A nanobody against the N-terminal domain of the co-chaperone DjlA

The surface this binder covers is mostly helical, with charged lysines and glutamates set among nonpolar side chains. It belongs to a bacterial protein containing the N-terminal domain of the co-chaperone DjlA.

The target: MIKNLFKKQKKESQNNKNILIIALLVHAAKIDENYTEIEKDIIKKVIMQLNQINLDESEKLLKLAEKKEEESNQIVEFTREIKKYSMEFRLKIIEIIWKIVYSDDTSDIYESNLIRRICGLLYIPDKYNGIIRTKVKNIEKKI

The starting nanobody: DVQLVESGGGLVQPGGSLRLSCAASESISFFDTMAWYRQGPGEQRELVAVIYSSGDAKYADSVKGRFTISRDNAKNMVYLLMSNLRPEDTAVYYCNRFDGGPWGQGTQVTVSS

Predicted starting complex, target first:
Amino acid sequence: MIKNLFKKQKKESQNNKNILIIALLVHAAKIDENYTEIEKDIIKKVIMQLNQINLDESEKLLKLAEKKEEESNQIVEFTREIKKYSMEFRLKIIEIIWKIVYSDDTSDIYESNLIRRICGLLYIPDKYNGIIRTKVKNIEKKI
Amino acid sequence: DVQLVESGGGLVQPGGSLRLSCAASESISFFDTMAWYRQGPGEQRELVAVIYSSGDAKYADSVKGRFTISRDNAKNMVYLLMSNLRPEDTAVYYCNRFDGGPWGQGTQVTVSS
Repeated sequence: MIKNLFKKQKKESQNNKNILIIALLVHAAKIDENYTEIEKDIIKKVIMQLNQINLDESEKLLKLAEKKEEESNQIVEFTREIKKYSMEFRLKIIEIIWKIVYSDDTSDIYESNLIRRICGLLYIPDKYNGIIRTKVKNIEKKI
Repeated sequence: DVQLVESGGGLVQPGGSLRLSCAASESISFFDTMAWYRQGPGEQRELVAVIYSSGDAKYADSVKGRFTISRDNAKNMVYLLMSNLRPEDTAVYYCNRFDGGPWGQGTQVTVSS
């Protein structure tokens, strides 16, 4: 009984770190003021893979991340923990953000500026952002 | 220098099913975008399905609802489950990272009565 409580507390600490990652994705989805079900579905799939959980639990974590995003005033609150991850992981986060942005087949200056700012906070050179943007656009266009 | 080996092709009747496998010689990153392509006789190689690092998949219109791409990073495997196969699905099927190379030998899928 006590060992299960200790294990639960460790999992909750890991979920808090993951919540900040998901809050960043929610923030990116909301920047154009058109937070769609397609974008939520993309984010729920990320939650499921990061936490190895089912859809019902992913919806609960999405709600928590949405609340955290709504309460936050600055994007740096989300990126501070993410920048500690490997370059490969940080690049995958940028890929997911571009997928969210292209999910409704629109991209504008506000979305591009936001993603450039996120890359700066995550120490990602502009050339990698451009490569990732082009890759995601080509996938979404070809299929 | 990842090498990719495709398998699971064969001769199947229309309406049949096949499961293609792609084995990687080195670890596939959890975050790599993986894809299946195919090349029919006298045609250019075309993209069939993509699986993003997030686990989300996209499909060419010609295979939507019939094909399913999946991945098992622990086994360094990517799969293509093909259902309700049609003669026009006849092709050599290749896997790769999206925009990756070089190509493997592929696996032949032939759909014929």

Every structure here is computed, and every effect rests on a prediction of the interface, with nothing measured. Residues are numbered sequentially along each chain, without an antibody numbering scheme. Each step changes the parent, meaning the best design so far, and is compared with it. The changed residues are always the binder's, mostly in its binding loops, CDR1, CDR2 and CDR3.

Q: Would changing Phe30 to Ala, Ser53 to Arg and Asp56 to Glu make predicted binding worse or better?

A: Worse. CDR1 loses an aromatic ring, while CDR2 gains a positive charge and a longer acid. Neither the starting design nor this variant settles convincingly on the target, so contacts cannot explain the decline.

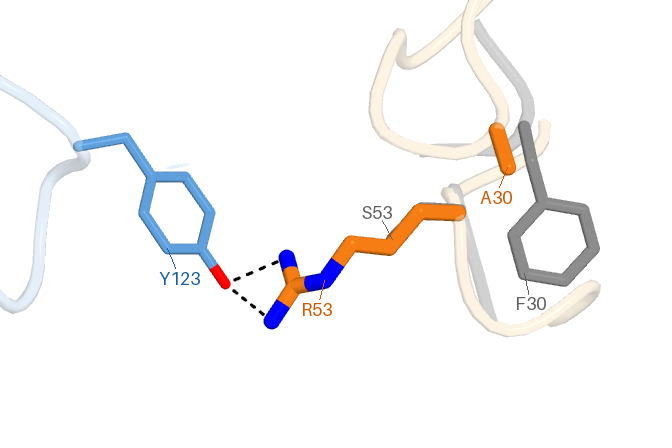
Ser53 to Arg and Phe30 to Ala with target Tyr123, showing old side chains in gray, new ones in orange and target residues in blue. The close-ups each come from a single predicted structure, whose polar contacts are dashed; some don't hold up in repeat predictions, and the text doesn't count them.

Q: How would you describe the predicted impact of Phe30 to Tyr, Asp56 to Ser and Phe98 to Trp?

A: Negative, most likely. Aromatic side chains grow in CDR1 and CDR3, and CDR2 gives up a negative charge. The binder's placement remains uncertain, and we cannot single out a cause.

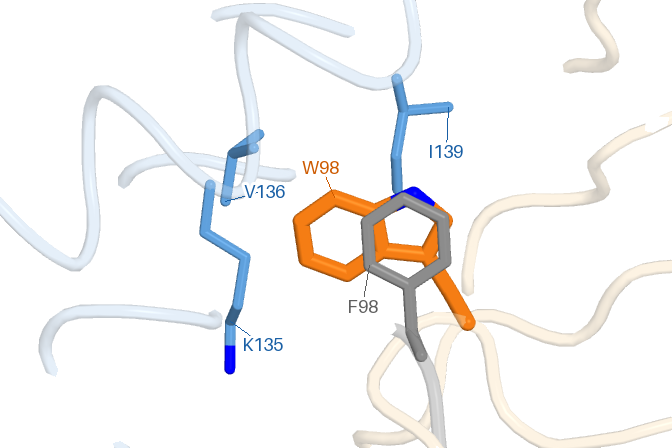
Phe98 to Trp, with target Lys135, Val136 and Ile139.

Q: Does Tyr59 to Trp impair modelled binding?

A: No, it stays about level. This CDR2 position takes a larger ring without evident cost or benefit, though neither version has a dependable placement. We keep the parent.

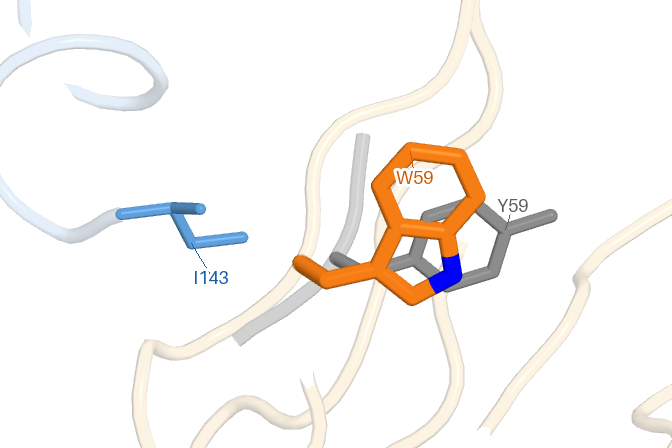
Tyr59 to Trp, with target Ile143.

Q: True or false: changing Phe31 to Leu, Asp56 to Ser and Tyr59 to Phe alters predicted binding very little.

A: False; it deteriorates. A ring goes from CDR1, and a charge and a hydroxyl from CDR2. Every losing variant so far replaces Asp56, but always alongside other changes, and there are no reliable contacts to test that suspicion against.

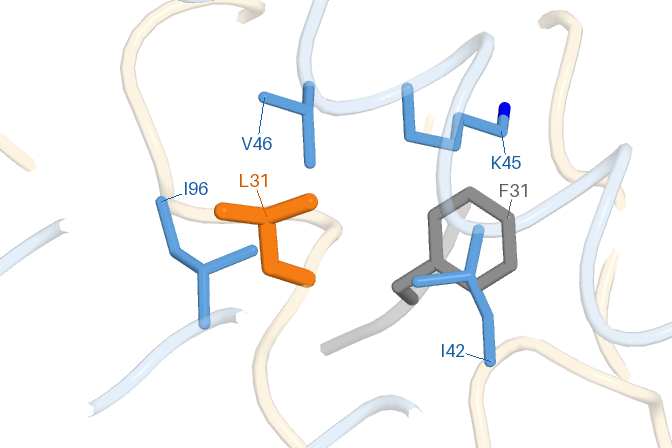
Phe31 to Leu, with target Ile42, Lys45, Val46 and Ile96.

Q: What do Phe31 to Leu and Ala57 to Thr do to computed binding?

A: Nothing notable; it holds steady, and the parent stays. The complex is still poorly defined. Leu31 appears here without a loss, which hints that the previous decline involves the CDR2 changes made with it.

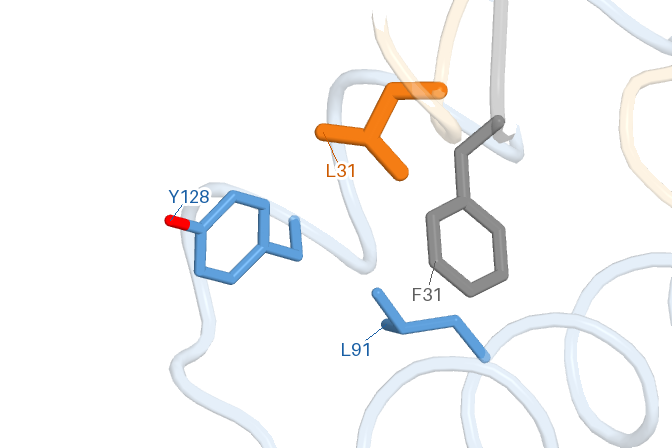
Phe31 to Leu, with target Leu91 and Tyr128.

Q: With Ser29 to Lys and Tyr52 to Asp, is the variant expected to retain less affinity than the parent?

A: Yes, it is predicted to retain less. CDR1 acquires a positive charge, and a broad ring in CDR2 becomes a short acid. With no trustworthy arrangement before or after, the reason stays open.

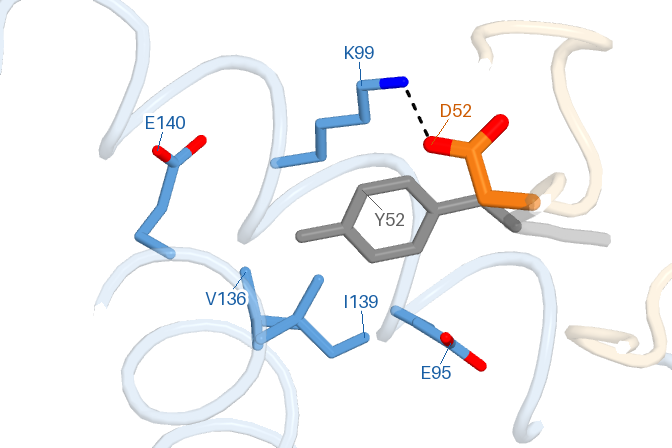
Tyr52 to Asp, with target Glu95, Lys99, Val136, Ile139 and Glu140.

Q: Would Phe31 to Asn make modelled binding worse or better?

A: Better, and this variant becomes the parent. The binder now has a well-defined position, with Asn31 of CDR1 resting against the target's Leu91. The change stands alone, so it earns the credit. Perhaps the rigid phenyl ring hinders seating of the loop, although leucine brings no such gain in the combinations we have seen, so removing the ring may be only part of the explanation.

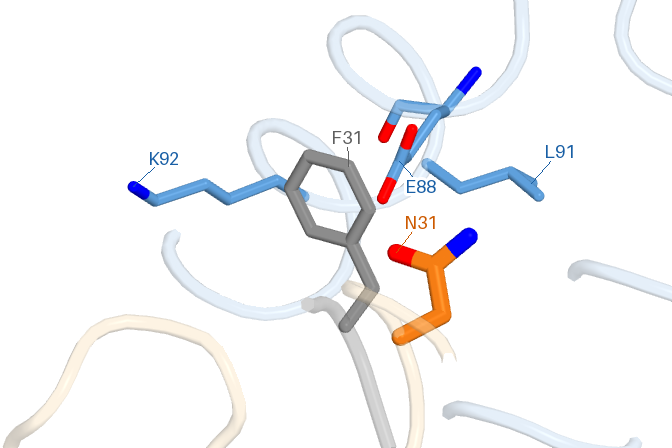
Phe31 to Asn, with target Glu88, Leu91 and Lys92.

Q: What impact would you expect from Phe30 to Met, Asp56 to Asn and Tyr59 to Pro?

A: Strongly negative, in the prediction. In the parent, Phe30 lies against the target's Glu88 and Lys92, Asp56 forms a salt bridge with target Lys99, and Tyr59 just grazes target Ile143. The variant loses that defined arrangement. Neutral asparagine cannot keep the salt bridge, methionine lacks a flat face, and proline restricts the backbone; any of these could contribute.

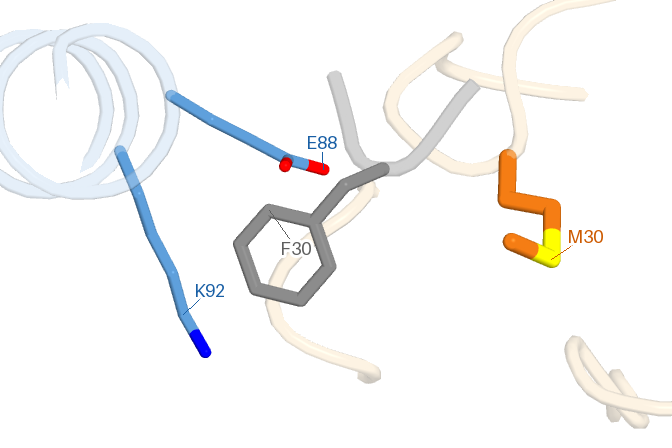
Phe30 to Met, with target Glu88 and Lys92.

Q: Does Thr33 to Phe impair predicted binding?

A: Yes, severely. Thr33 in CDR1 hydrogen-bonds to the target's Glu95 and Lys135, and also leans on that lysine. Phenylalanine has no hydroxyl and needs much more room, and the binder no longer finds a clear position. We can infer that, in this parent, the ring fails to make up for the polar contacts it removes.

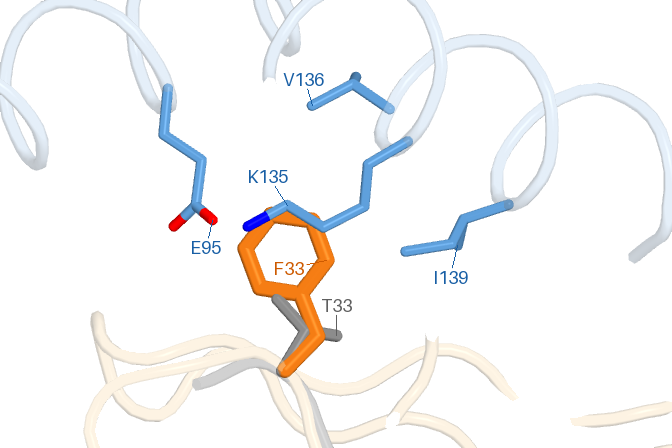
Thr33 to Phe, with target Glu95, Lys135, Val136 and Ile139.

Q: True or false: Ser29 to Phe changes computed binding very little.

A: False; it gets worse. Ser29 only brushes the target's Glu88, yet with phenylalanine the placement becomes uncertain. So light a contact explains little, though a large nonpolar ring may be a poor neighbor for that acid, or may disturb CDR1.

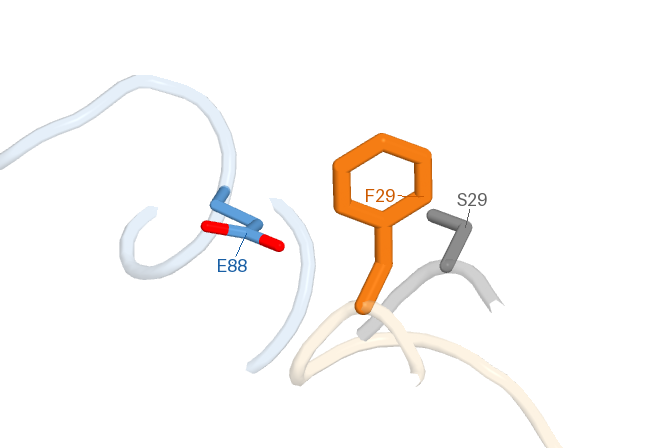
Ser29 to Phe, with target Glu88.

Q: What do Tyr52 to Trp and Ser54 to Arg do to predicted binding?

A: They weaken it greatly. Tyr52 in CDR2 nestles among the target's Glu95, Lys99, Val136 and Ile139 and hydrogen-bonds to its Glu140, while Ser54 has a backbone hydrogen bond with target Gln49. The variant has no convincing fit. Tryptophan lacks tyrosine's hydroxyl, and both replacements are bulkier, so lost bonding and crowding are each plausible.

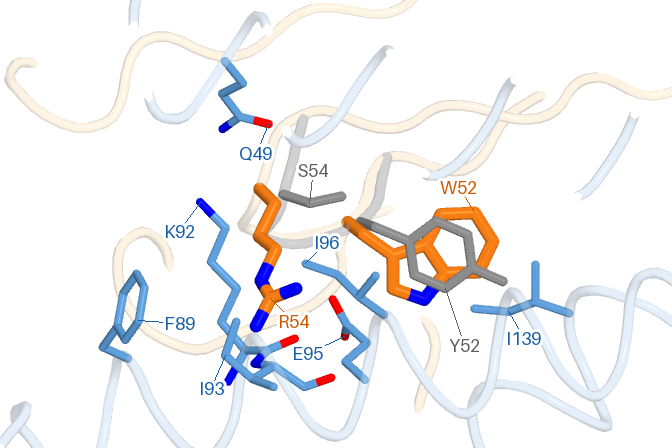
Tyr52 to Trp and Ser54 to Arg, with target residues including Gln49, Lys92, Glu95 and Ile139.

Q: With Asn31 to Met, Thr33 to Phe and Asp99 to Glu, is the variant expected to retain less affinity than the parent?

A: No, it is predicted to hold more, and all three changes go forward. Where Asn31 touches target Leu91, Met31 reaches the target's Tyr128, Ile131 and Ile132, a nonpolar patch suited to its flexible, oily side chain. Phe33 gives up threonine's hydrogen bonds but lies against target Glu95, Lys135 and Ile139. In CDR3, Glu99 keeps the salt bridge to target Lys142 and also touches and hydrogen-bonds to target Asn138.

Other binder residues adjust: Phe30 trades target Lys92 for Leu91, Ser54 gains contact with target Lys92 and a backbone hydrogen bond with Glu95, and Val50 leaves target Ile143. Notice that Phe33 alone is very costly in the same parent. Its companions may let the binder sit so that the ring fits, but we cannot divide the credit.

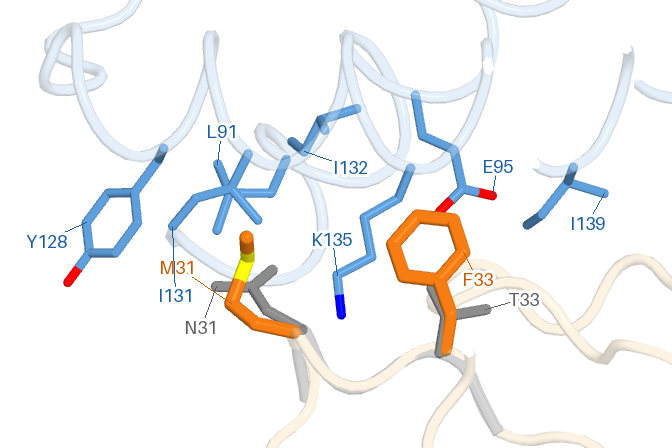
Asn31 to Met and Thr33 to Phe, with target residues including Tyr128, Ile131, Ile132, Lys135 and Ile139.

Q: Would Phe30 to Val and Phe33 to Leu make predicted binding worse or better?

A: Worse. Val30 still meets the target's Glu88 and Leu91, and Leu33 keeps target Lys135 and Ile139 but loses Glu95. Binder Ser54 parts from target Lys92, and binder Phe98 from target Lys142. New backbone hydrogen bonds, from Met31 to target Lys135 and from Ser54 to target Gln49, apparently do not offset this. The smaller side chains probably fill the interface less well.

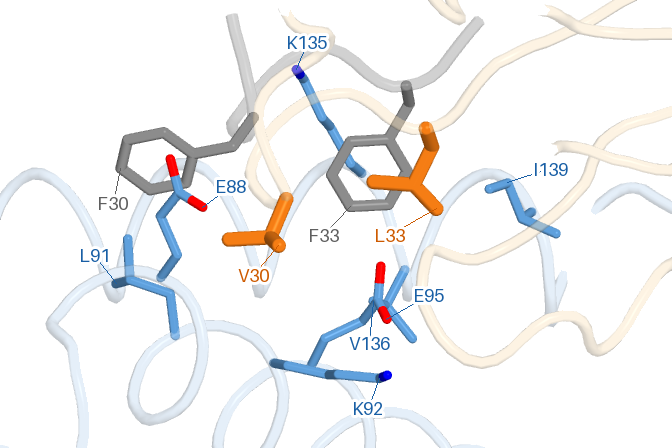
Phe33 to Leu and Phe30 to Val, with target residues including Glu88, Leu91, Glu95, Lys135 and Ile139.

Q: How would you describe the modelled impact of Phe30 to Asn, Tyr52 to Phe and Tyr59 to Ile?

A: Very negative, most likely. The binder loses its defined position. Polar asparagine replaces a ring that rests on the target's Glu88 and Leu91, and Phe52 lacks the hydroxyl that bonds to target Glu140. These seem likelier causes than replacing Tyr59, which only skims target Ile143, but none is tested alone.

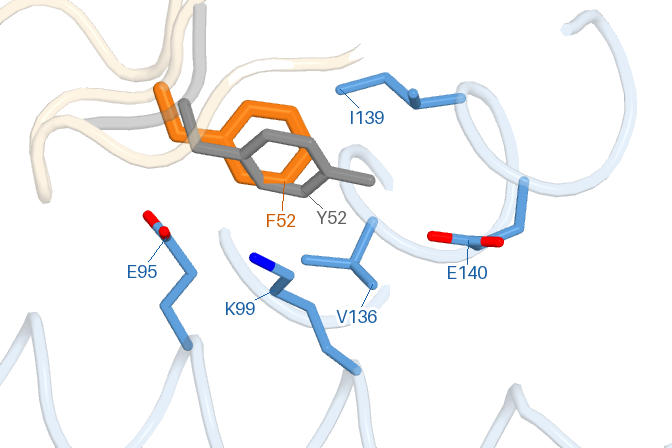
Tyr52 to Phe, with target Glu95, Lys99, Val136, Ile139 and Glu140.

Q: Do Ile28 to Leu and Ser53 to Gly impair computed binding?

A: No, they improve it greatly, and this is our new parent. Position 28 in CDR1 makes no lasting target contact with either side chain. Gly53 in CDR2 loses serine's side-chain hydrogen bond to target Glu95 but keeps the backbone one. Meanwhile, binder Phe30 gains contact with the target's Lys92, Glu95 and Ile132. Glycine may allow a closer approach, or leucine may reshape CDR1. Either way, giving up a hydrogen bond can accompany a better overall fit.

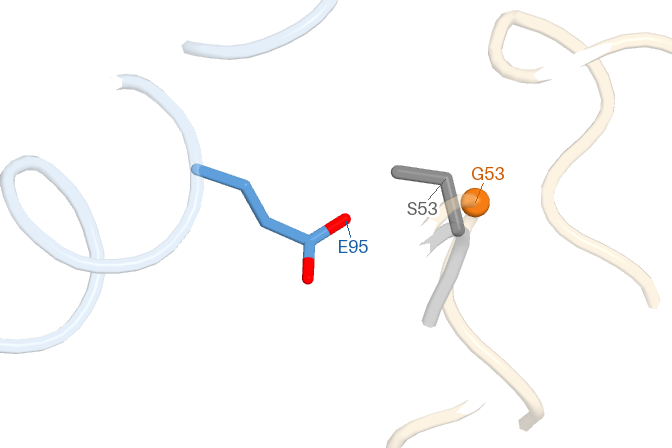
Ser53 to Gly, with target Glu95.

Q: True or false: in this parent, Phe33 to Leu changes predicted binding very little.

A: False; it deteriorates sharply. Phe33 now covers the target's Lys135, Val136 and Ile139, and leucine misses Val136. Binder Phe30 also loses target Ile132, and binder Phe98 loses its backbone hydrogen bond with target Lys135, although Met31 gains one there. This isolated change suggests that nonpolar character is not enough: the ring's size and shape seem to support the surrounding contacts.

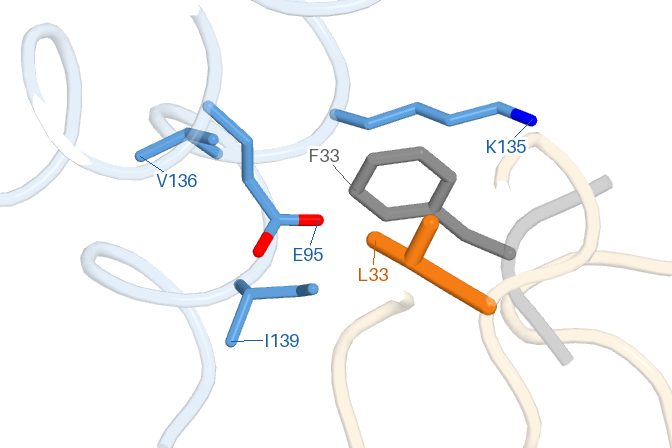
Phe33 to Leu, with target Glu95, Lys135, Val136 and Ile139.

Q: What do Phe33 to Leu, Tyr52 to Arg and Tyr59 to Phe do to modelled binding?

A: They weaken it greatly, and no clear placement survives. Leu33 is already costly alone. Arg52 also puts a positive charge where tyrosine fits beside the target's Lys99, Val136 and Ile139, while position 59 has only a glancing contact to lose. How much those CDR2 changes add is unclear.

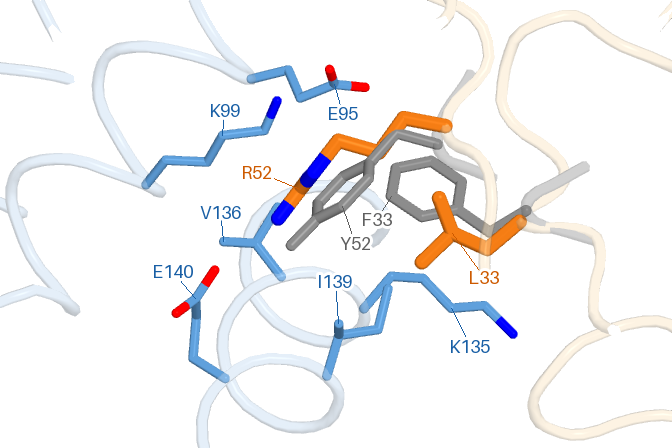
Tyr52 to Arg and Phe33 to Leu, with target residues including Lys99, Val136, Ile139 and Glu140.

Q: With Phe33 to Leu, Asp56 to Glu and Lys58 to Asn, is the variant expected to retain less affinity than the parent?

A: Yes, far less is predicted, and its position is again uncertain. Asn58 cannot reproduce the CDR2 lysine's salt bridge with target Glu140, and has less reach toward target Ile143. Glu56 keeps the charge that pairs with target Lys99 but moves it outward. Since Leu33 could account for a large loss by itself, neither CDR2 change can be judged separately.

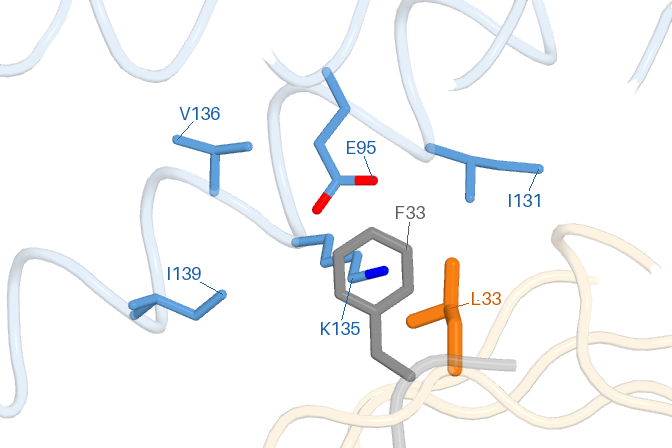
Phe33 to Leu, with target Glu95, Ile131, Lys135, Val136 and Ile139.

The best design overall carries Ile28 to Leu, Phe31 to Met, Thr33 to Phe, Ser53 to Gly and Asp99 to Glu. It is predicted to bind far better than the start, with a confidently modelled interface.

Its sequence: DVQLVESGGGLVQPGGSLRLSCAASESLSFMDFMAWYRQGPGEQRELVAVIYGSGDAKYADSVKGRFTISRDNAKNMVYLLMSNLRPEDTAVYYCNRFEGGPWGQGTQVTVSS

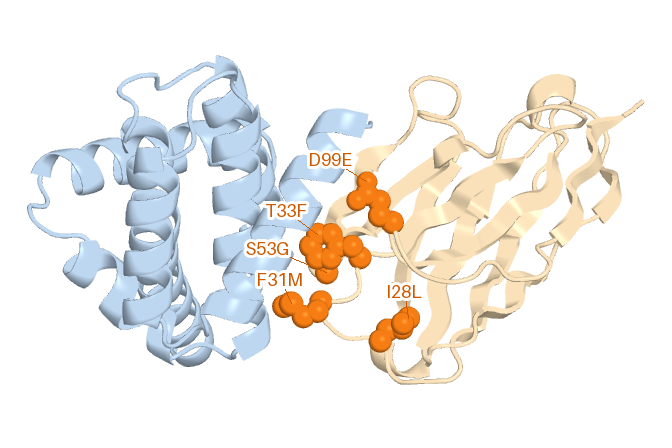
The whole final complex, with the target in pale blue, the binder in pale orange and side chains that differ from the start as orange spheres.

What, then, does this target want? The predictions favor substantial nonpolar side chains in CDR1: Phe30 against the target's Leu91, Lys92, Glu95 and Ile132, flexible Met31 against its Leu91, Tyr128, Ile131 and Ile132, and Phe33 over its Lys135, Val136 and Ile139. That last ring is favored only in the company of Met31 and Glu99.

In CDR2, they favor Tyr52, which combines a broad ring with a hydrogen bond to target Glu140, and a compact Gly53 and Ser54 bonding to target Glu95, with the glycine's benefit inseparable from Leu28. Complementary charges complete the pattern, with binder Asp56 facing target Lys99, Lys58 facing Glu140, and Glu99 facing Lys142. Binder Phe98 lies along the target's Asn138, Ile139 and Lys142, while framework Leu47 and Ala60 meet its Ile143.

The predictions argue most directly against phenylalanine at binder positions 29 and 31, and against shrinking Phe33 to leucine once it is seated. They also discourage replacing Phe30, Tyr52 or Asp56, though that evidence comes entirely from combined changes.